# Reading an antibody interface with a Faecalibacterium acyl carrier protein

The target, an acyl carrier protein from Faecalibacterium: MERAEIISQITAILEDVAEVSPEDVTESSVLMDDLDLSSMEILTIVADLEETFGLRIPEKELRNFVTMGDLVDYLAANVG

The starting antibody Fv: VH: EVTLKESGPALVKPTQTLTLTCTFSGFSLNTIVEGVGWIRQPPGKALEWLANIHYNDDKYYNPSLKNRLTISKDTSKNQVVLTMTNMDPVDTATYYCARIEIELLNVWGQGTMVTVSS VL: DIQMTQSPSSLSASVGDRVTITCLASEDIEKYLAWYQQKPGKAPKLLIYAAEYLKSGVPSRFSGSGSGTDYTLTISSLQPEDFATYYCQQYYDYPWTFGGGTKVEIK

Here is the predicted structure of the unmutated complex.
């Protein structure tokens, strides 16, 4: 799956779950401190990603998801 | 606003059991990534991590103090309790509780002084 | 257990100076490294997590860097309110461990 498509899917989920404007998101955006996401919102986003991409994300990976780019990198490495 | 407050201060005698209660507000333990930790600091010394408890009741203890520490929670009261047995003068320290969010100690209580002497 | 060796143990600097504090882990901690500021009589305050990301509200003069075993906190232009003791902490593996602290004094 192309990186641009992954970014598009994640951005749509961010908008749906947390009302994050797509124009405010870059790969360097810090999920908690730039995008103001709570830990509960991050768990919801991860659950939606698991469903959208048909994969299981181990709980231990949550500490690795600091930026938008970290989510994109994880999905790019694990989808397909 | 997230706040945490430790019970105390406390003066205990050697061999006695210390019980500390952390009362917090502005958050609840609602997800597995949320928890409360305990950290102590002897006067003029470095910080030492003691224990964590998470929403799902997962518990982690500093192995250097294992068998002396017990951590528990009462989510209806927004409280976490730390019990430490067989207190010794070397355990004299300021004890902090702190919010854990995705493994980060991001908000700390003001701390409570625990003095162990005869 | 992962040992954290922090240096220097204390330093004295002038307002406006660049200050660098280092933290060495006894094994690779993969950037699971936090920095705290503690002022006298107060609880520690989280400044930086994942080695390099600032908590919201932390002044941009603070920065973190490093990887593997070697980590650095930098204050680009020291201010009077930065008088404090600074601690690194690894959260790579239990038990979580802190460095010994660096006391920063303003001349």
């Amino acid at each position: 799956m192309e990186r641009a498509e992954i970014i598009s899917q994640i951005t749509a989920i961010l908008e749906d779950v947390a009302e994050v404007s797509p124009e405010d998101v870059t790969e360097s955006s810090v999920l908690m401190d730039d995008l103001d996401l709570s830990s509960m919102e991050i768990l919801t986003i991860v659950a939606d990603l698991e469903e959208t991409f048909g994969l299981r994300i181990p709980e231990k990976e949550l500490r690795n998801f600091v930026t938008m780019g970290d989510l994109v990198d994880y999905l790019a490495a694990n989808v397909g | 606003e997230v706040t945490l407050k430790e019970s105390g201060p406390a003066l205990v005698k050697p061999t006695q059991t210390l019980t500390l209660t952390c009362t917090f507000s502005g958050f609840s333990l609602n997800t597995i990534v949320e928890g409360v930790g305990w950290i102590r600091q002897p006067p003029g010394k470095a910080l030492e991590w003691l224990a964590n408890i998470h929403y799902n009741d997962d518990k982690y203890y500093n192995p250097s103090l294992k068998n002396r520490l017990t951590i528990s929670k009462d989510t209806s009261k927004n409280q976490v309790v730390l019990t430490m047995t067989n207190m010794d003068p070397v355990d004299t320290a300021t004890y902090y509780c702190a919010r854990i969010e995705i493994e980060l100690l991001n908000v700390w209580g003001q701390g409570t002084m625990v003095t162990v002497s005869s | 257990d992962i040992q954290m060796t922090q240096s220097p143990s204390s330093l004295s600097a002038s307002v406006g100076d660049r200050v660098t504090i280092t933290c060495l882990a006894s094994e690779d901690i993969e950037k699971y490294l936090a920095w705290y500021q503690q002022k006298p009589g107060k609880a520690p305050k989280l400044l930086i997590y994942a080695a390099e990301y600032l908590k919201s509200g932390v002044p941009s003069r603070f920065s973190g860097s490093g990887s593997g075993t070697d980590y650095t906190l930098t204050i680009s232009s020291l201010q009077p309110e930065d008088f404090a003791t600074y601690y690194c902490q690894q959260y790579y593996d239990y038990p979580w461990t802190f460095g010994g602290g660096t006391k920063v004094e303003i001349k």

The site is largely helical. Target Met32, Ser39, Leu43 and Leu62 lie under the heavy-chain loops, along with the acidic Glu59. The light chain covers target Asp33 and the loop residues Val30, Val66 and Thr67, and both chains reach target Arg63. Numbering runs sequentially along each chain and follows no antibody scheme.

All structures and outcomes here are computed predictions, and none has been checked by experiment. Each candidate is made from and compared with the reference, the best design so far, which is initially the starting Fv.

## 1. Light-chain p.Ala50Ser

With light-chain p.Ala50Ser, the candidate comes out about level with the reference in the prediction. This CDR-L2 alanine only grazes target Val66, and serine does the same. The added hydroxyl finds no hydrogen-bond partner on the target, which may be why it matters so little. Alanine stays.

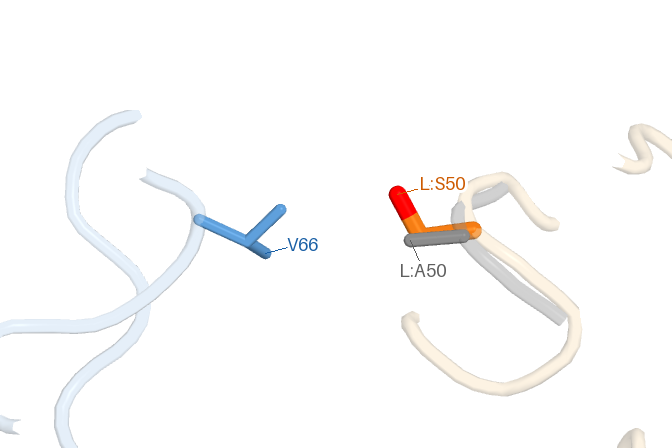
Light-chain p.Ala50Ser beside target Val66, with the old side chain in gray, the new one in orange and the target in blue. Each close-up shows one of several predicted models, with close polar atoms joined by dashes; the discussion ignores those that don't recur across predictions.

## 2. Heavy-chain p.Ile32Lys

Heavy-chain p.Ile32Lys comes out ahead in the prediction. In CDR-H1, both the old isoleucine and the new lysine rest against target Glu59. Lysine keeps a hydrocarbon stem for packing while bringing a positive charge near the carboxylate, so a better electrostatic match is plausible, although no salt bridge is modelled. This candidate becomes the reference.

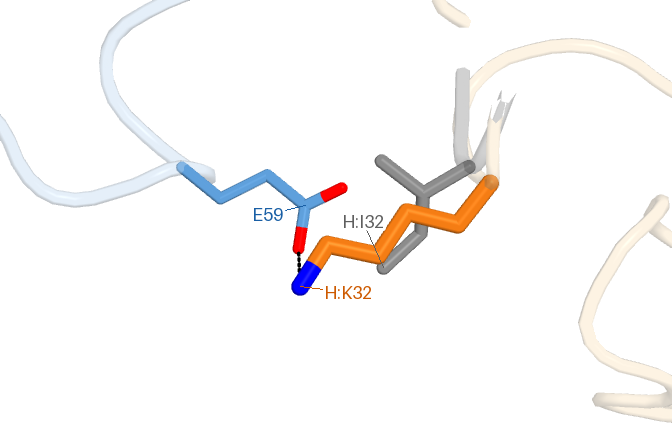
Heavy-chain p.Ile32Lys with target Glu59.

## 3. Heavy-chain p.Ile102Val

The prediction puts heavy-chain p.Ile102Val behind the reference. From CDR-H3, isoleucine packs against target Ser39, Ile42, Leu62 and Arg63. Valine, one carbon smaller, loses Ile42 and only brushes the others. It appears too short to fill this partly hydrophobic surface, and isoleucine is kept.

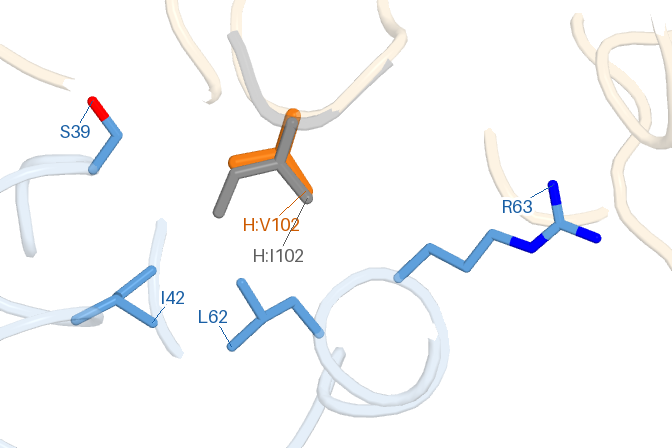
Heavy-chain p.Ile102Val among target Ser39, Ile42, Leu62 and Arg63.

## 4. Heavy-chain p.Glu103Arg

Heavy-chain p.Glu103Arg comes out far behind in the prediction. The CDR-H3 glutamate lies against target Arg63 and forms a salt bridge with it. The variant cannot be placed reliably on the target, so its contacts are unknown, but reversing the charge would be expected to turn that attraction into repulsion. The reference is unchanged.

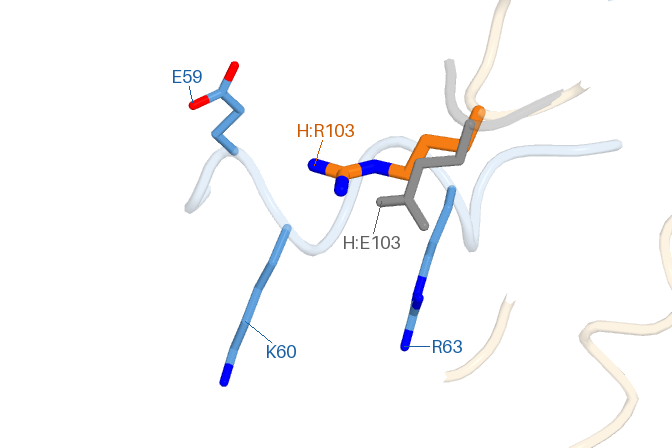
Heavy-chain p.Glu103Arg laid onto the reference pose, with target Glu59, Lys60 and Arg63.

## 5. Light-chain p.Tyr32Asp

Light-chain p.Tyr32Asp leaves the candidate far behind in the prediction. The CDR-L1 tyrosine packs against target Arg63 and hydrogen-bonds to both Arg63 and Asn64. Aspartate trades all this for a salt bridge to Arg63, and heavy-chain Glu34 also loses its hydrogen bond to target Ser39. The new ion pair seems poor compensation for a broad aromatic face, so the mutation is dropped.

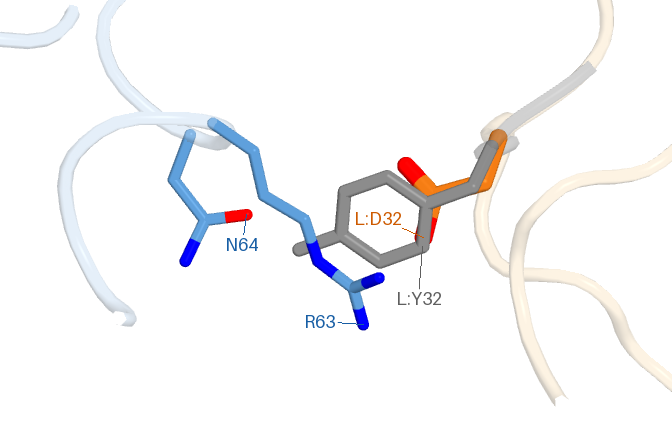
Light-chain p.Tyr32Asp with target Arg63 and Asn64.

## 6. Light-chain p.Tyr49Asn

For light-chain p.Tyr49Asn, the predicted result falls far behind the reference. Although it belongs to the framework, this tyrosine contacts target Asp33 through both packing and a hydrogen bond. The variant yields no trustworthy pose. Asparagine can donate hydrogen bonds too, but it probably lacks the reach and surface that the ring supplies. Tyrosine remains.

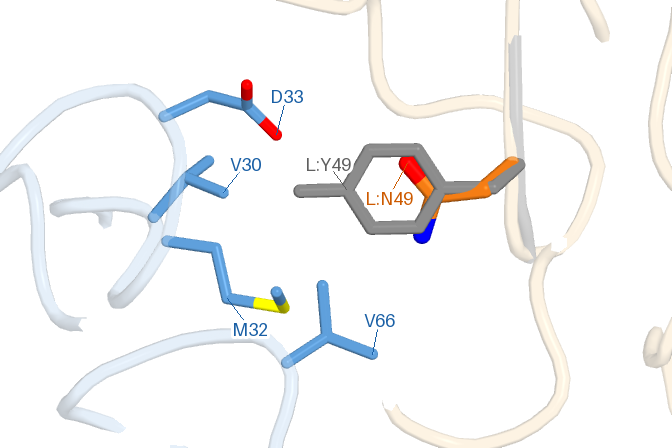
Light-chain p.Tyr49Asn superimposed on the reference pose, near target Val30, Met32, Asp33 and Val66.

## 7. Light-chain p.Ala50Gly and p.Tyr91Leu

Together, light-chain p.Ala50Gly and p.Tyr91Leu come out far behind in the prediction. In the reference, light-chain Ala50 skims target Val66, while Tyr91 in CDR-L3 makes a backbone hydrogen bond to target Arg63. Leucine could in principle keep that bond, so these contacts do not explain why the variant has no dependable pose. Either mutation might unsettle its loop, and neither is kept.

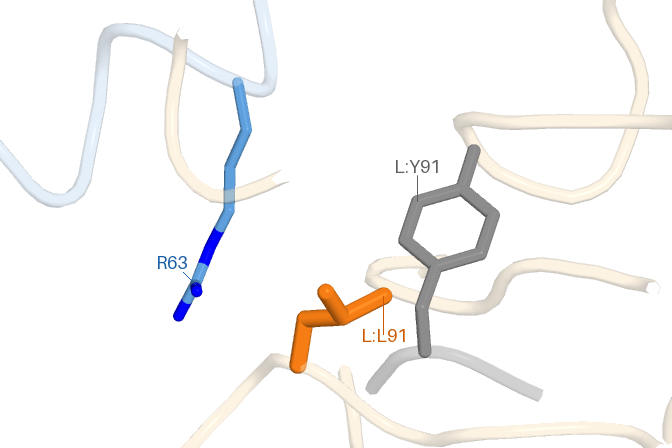
Light-chain p.Tyr91Leu with target Arg63.

## 8. Light-chain p.Tyr32Phe

Light-chain p.Tyr32Phe moves the candidate ahead in the prediction. Removing the hydroxyl gives up the hydrogen bonds to target Arg63 and Asn64, but the ring still lies against Arg63. Taken with the aspartate result, this suggests that the ring is the useful part. The hydroxyl's bonds may not repay the cost of stripping away its water. The new reference carries light-chain Phe32 alongside heavy-chain Lys32.

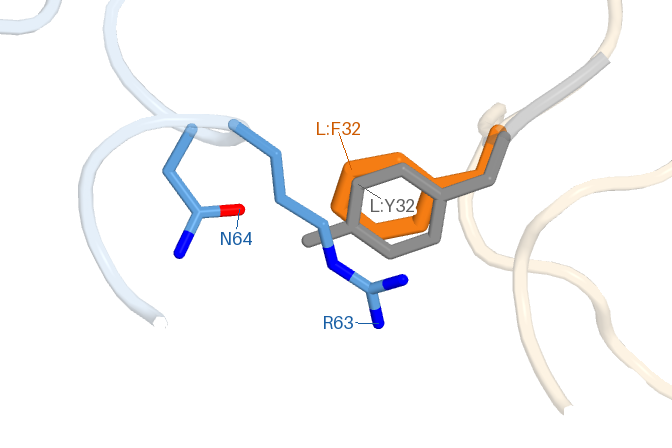
Light-chain p.Tyr32Phe beside target Arg63 and Asn64.

## 9. Heavy-chain p.Thr31Ser and p.Glu34Met

The pairing of heavy-chain p.Thr31Ser and p.Glu34Met comes out ahead in the prediction. Both sit in CDR-H1. Threonine packs against target Met40, whereas serine makes no lasting contact, and methionine only grazes target Ser39, as the glutamate does in the current reference. Heavy-chain Glu101 also loses its hydrogen bond to the Ser39 backbone.

The contacts do not account for the gain. Removing a negative charge near an acidic target could help, but neither mutation is tested alone. Both enter the reference.

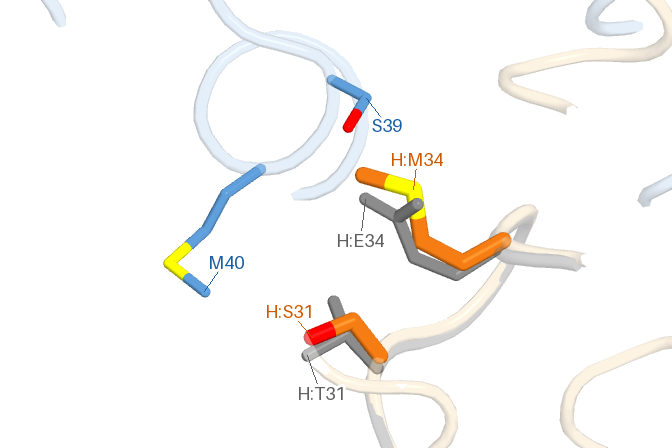
Heavy-chain p.Thr31Ser and p.Glu34Met with target Ser39 and Met40.

## 10. Light-chain p.Lys55Tyr

The prediction places light-chain p.Lys55Tyr far behind. The CDR-L2 lysine packs against target Asp33 and forms a salt bridge with it. Tyrosine hardly reaches that aspartate, and neighbouring light-chain Ser56 stops packing there too. Heavy-chain Glu103 gains a salt bridge to target Lys60, but this apparently cannot offset the losses around Asp33. Lysine is retained.

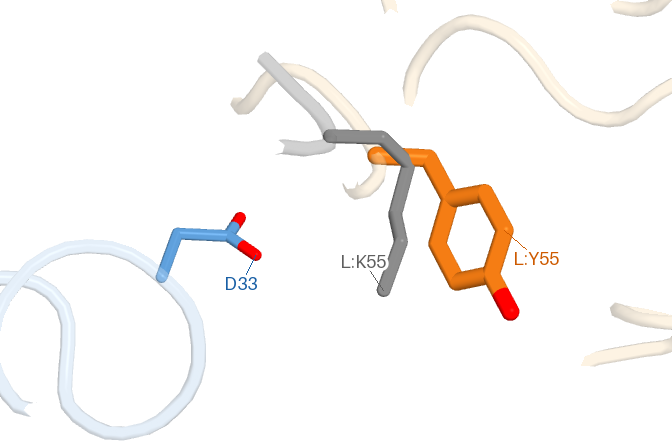
Light-chain p.Lys55Tyr with target Asp33.

## 11. Heavy-chain p.Glu101Ser

Heavy-chain p.Glu101Ser ends up far behind in the prediction. This CDR-H3 glutamate lies against target Met32 and Ser39 and hydrogen-bonds to the latter. Serine keeps a hydrogen bond to Ser39 but loses the packing, and light-chain Lys55 no longer packs against target Asp33. The hydrogen bond alone seems insufficient, with glutamate's length and perhaps its charge also contributing. Glutamate stays.

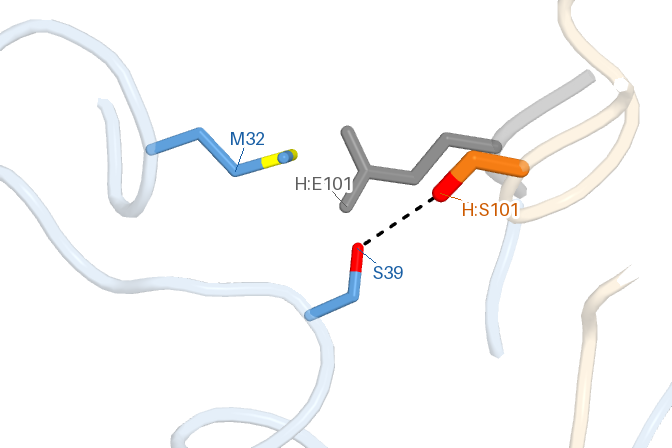
Heavy-chain p.Glu101Ser beside target Met32 and Ser39.

## 12. Heavy-chain p.Ile102Phe and light-chain p.Lys55His

Combining heavy-chain p.Ile102Phe with light-chain p.Lys55His puts the candidate far behind in the prediction. In this reference, the isoleucine rests on target Leu62 and Arg63. Phenylalanine spreads over target Met32, Ser39, Ile42 and Leu62 but leaves Arg63. Histidine, shorter than lysine and mostly neutral, loses the salt bridge and scarcely meets target Asp33.

Packing also disappears between heavy-chain Val33 and target Glu59, and between light-chain Ser56 and target Asp33. The losses at Asp33 resemble those of candidate 10, though the two mutations' effects cannot be separated. Both are set aside.

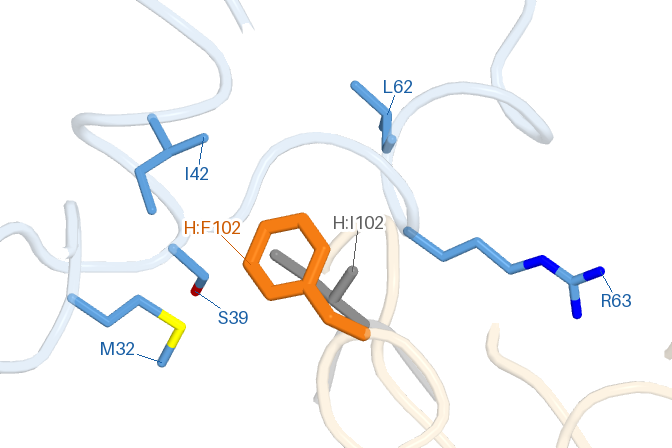
Heavy-chain p.Ile102Phe among target Met32, Ser39, Ile42, Leu62 and Arg63.

## 13. Light-chain p.Phe32Asn

Light-chain p.Phe32Asn comes out behind in the prediction. Both residues pack against target Arg63, so the difference presumably lies in the quality of that contact. An aromatic ring offers arginine a wide surface and a possible cation–π interaction, which a small amide cannot match. The reference keeps phenylalanine.

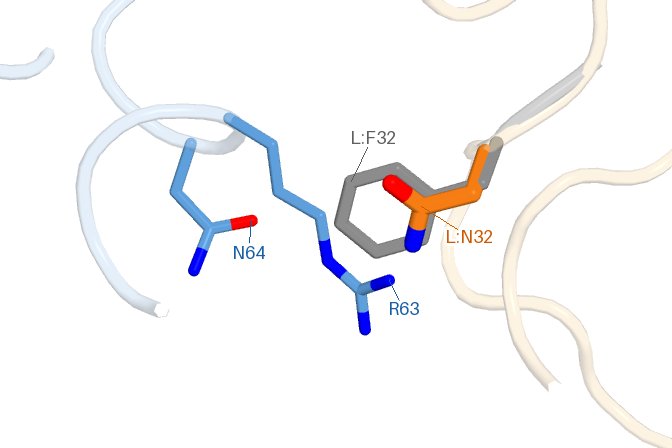
Light-chain p.Phe32Asn with target Arg63 and Asn64.

## 14. Heavy-chain p.Glu103Asp

Heavy-chain p.Glu103Asp roughly ties with the reference in the prediction. Aspartate is one methylene shorter than glutamate, yet it preserves both the packing and the salt bridge with target Arg63. The position seems to tolerate a change in length while the carboxylate still reaches its partner. With no clear gain, glutamate is kept.

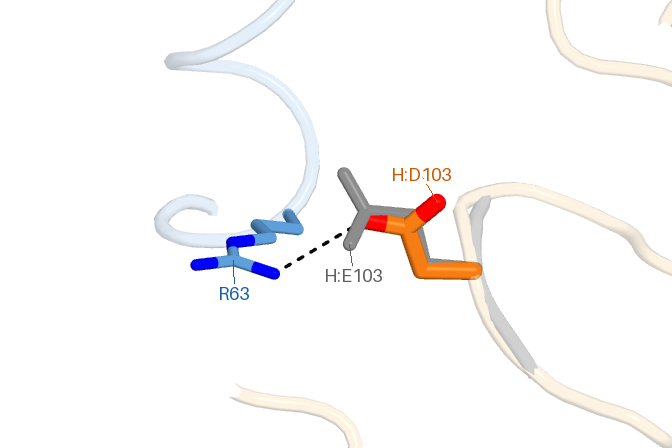
Heavy-chain p.Glu103Asp beside target Arg63.

## 15. Heavy-chain p.Ile102Trp and light-chain p.Glu52Gly

With heavy-chain p.Ile102Trp and light-chain p.Glu52Gly, the candidate falls behind in the prediction. Tryptophan keeps target Leu62 and adds Met32, Ile42 and Leu43, but gives up Arg63. Heavy-chain Val33 again loses its packing against target Glu59.

As with phenylalanine, a bulky ring may gain hydrophobic surface at the expense of the surrounding fit. Light-chain position 52 has no stable target contact before or after, but glycine could loosen CDR-L2, so the cause remains uncertain. Neither mutation is carried forward.

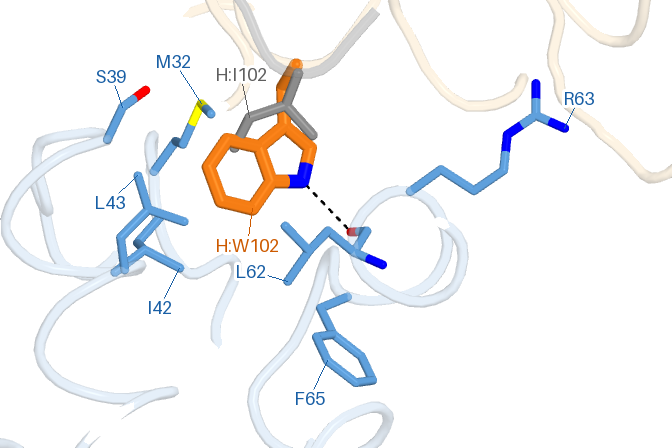
Heavy-chain p.Ile102Trp among target Met32, Ser39, Ile42, Leu43, Leu62, Arg63 and Phe65.

## 16. Heavy-chain p.Ile100Gly and light-chain p.Tyr91Asn

Heavy-chain p.Ile100Gly plus light-chain p.Tyr91Asn comes out far behind in the prediction. The CDR-H3 isoleucine has no persistent target contact, and the tyrosine's link to target Arg63 is a backbone hydrogen bond. The variant's placement is too uncertain to read new contacts from it. These large side chains may support their loops from within the antibody, but either change could be responsible. The reference stands.

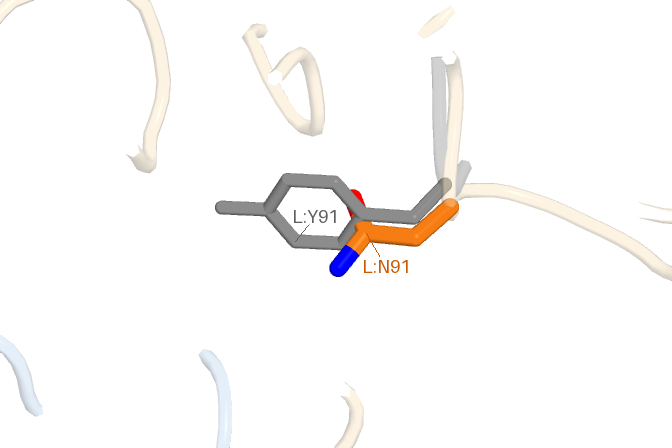
Light-chain p.Tyr91Asn, with no target residue near enough to be drawn.

## 17. Heavy-chain p.Glu103Val

In the prediction, heavy-chain p.Glu103Val lands far behind. Valine cannot reproduce glutamate's salt bridge to target Arg63, and no reliable pose emerges. Since aspartate holds level while both arginine and neutral valine fare badly, the negative charge is probably what matters here. Glutamate remains.

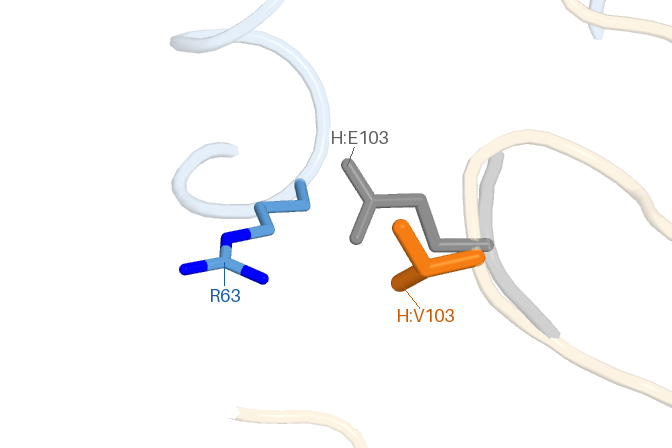
Heavy-chain p.Glu103Val laid onto the reference pose, with target Arg63.

## The resulting design

Candidate 9 is the best of the series and comes out far ahead of the start in the prediction, with a confidently modelled interface. It carries heavy-chain p.Thr31Ser, p.Ile32Lys and p.Glu34Met, together with light-chain p.Tyr32Phe.

Its sequence: VH: EVTLKESGPALVKPTQTLTLTCTFSGFSLNSKVMGVGWIRQPPGKALEWLANIHYNDDKYYNPSLKNRLTISKDTSKNQVVLTMTNMDPVDTATYYCARIEIELLNVWGQGTMVTVSS VL: DIQMTQSPSSLSASVGDRVTITCLASEDIEKFLAWYQQKPGKAPKLLIYAAEYLKSGVPSRFSGSGSGTDYTLTISSLQPEDFATYYCQQYYDYPWTFGGGTKVEIK

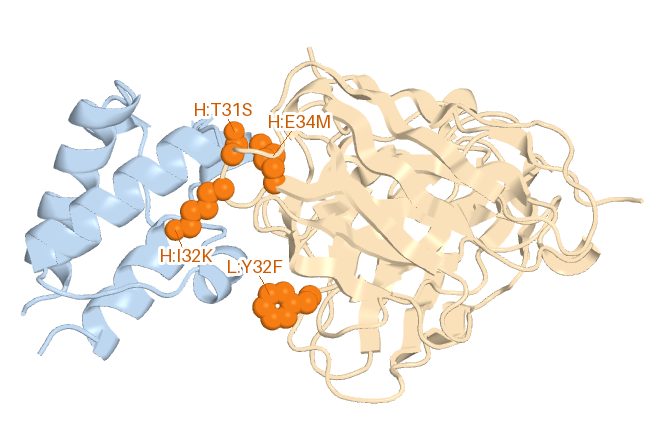
The whole final complex, with the target in pale blue, the binder in pale orange and the side chains that differ from the start as orange spheres.

## What this target wants from a binder

The predictions favor a binder that surrounds target Arg63. That means an acid at heavy-chain 103, either glutamate or aspartate, and an aromatic ring at light-chain 32, where phenylalanine ranks above tyrosine. Light-chain Tyr91 and Tyr92 add backbone hydrogen bonds. At heavy-chain 102, isoleucine is the preferred fit against target Leu62 and Arg63. Valine seems too small, and the larger aromatics trail, although they are tested only alongside other mutations.

Around target Asp33, the predictions favor light-chain Lys55 for its salt bridge and Tyr49 for its packing and hydrogen bond, supported by Ser56. Nearby, light-chain Tyr53 covers target Val30, Val66 and Thr67. Heavy-chain Glu101 is preferred over a short serine against target Met32 and Ser39. Lysine is favored at heavy-chain 32 beside target Leu43 and Glu59, and heavy-chain Tyr55 hydrogen-bonds to that same glutamate in the final model.

The predictions count against removing the charged partners of target Arg63 and Asp33, and against swapping interface rings for small polar groups. They also advise caution with loop side chains that make little direct contact. An extra salt bridge or a wider footprint need not improve the predicted interface when it displaces existing packing.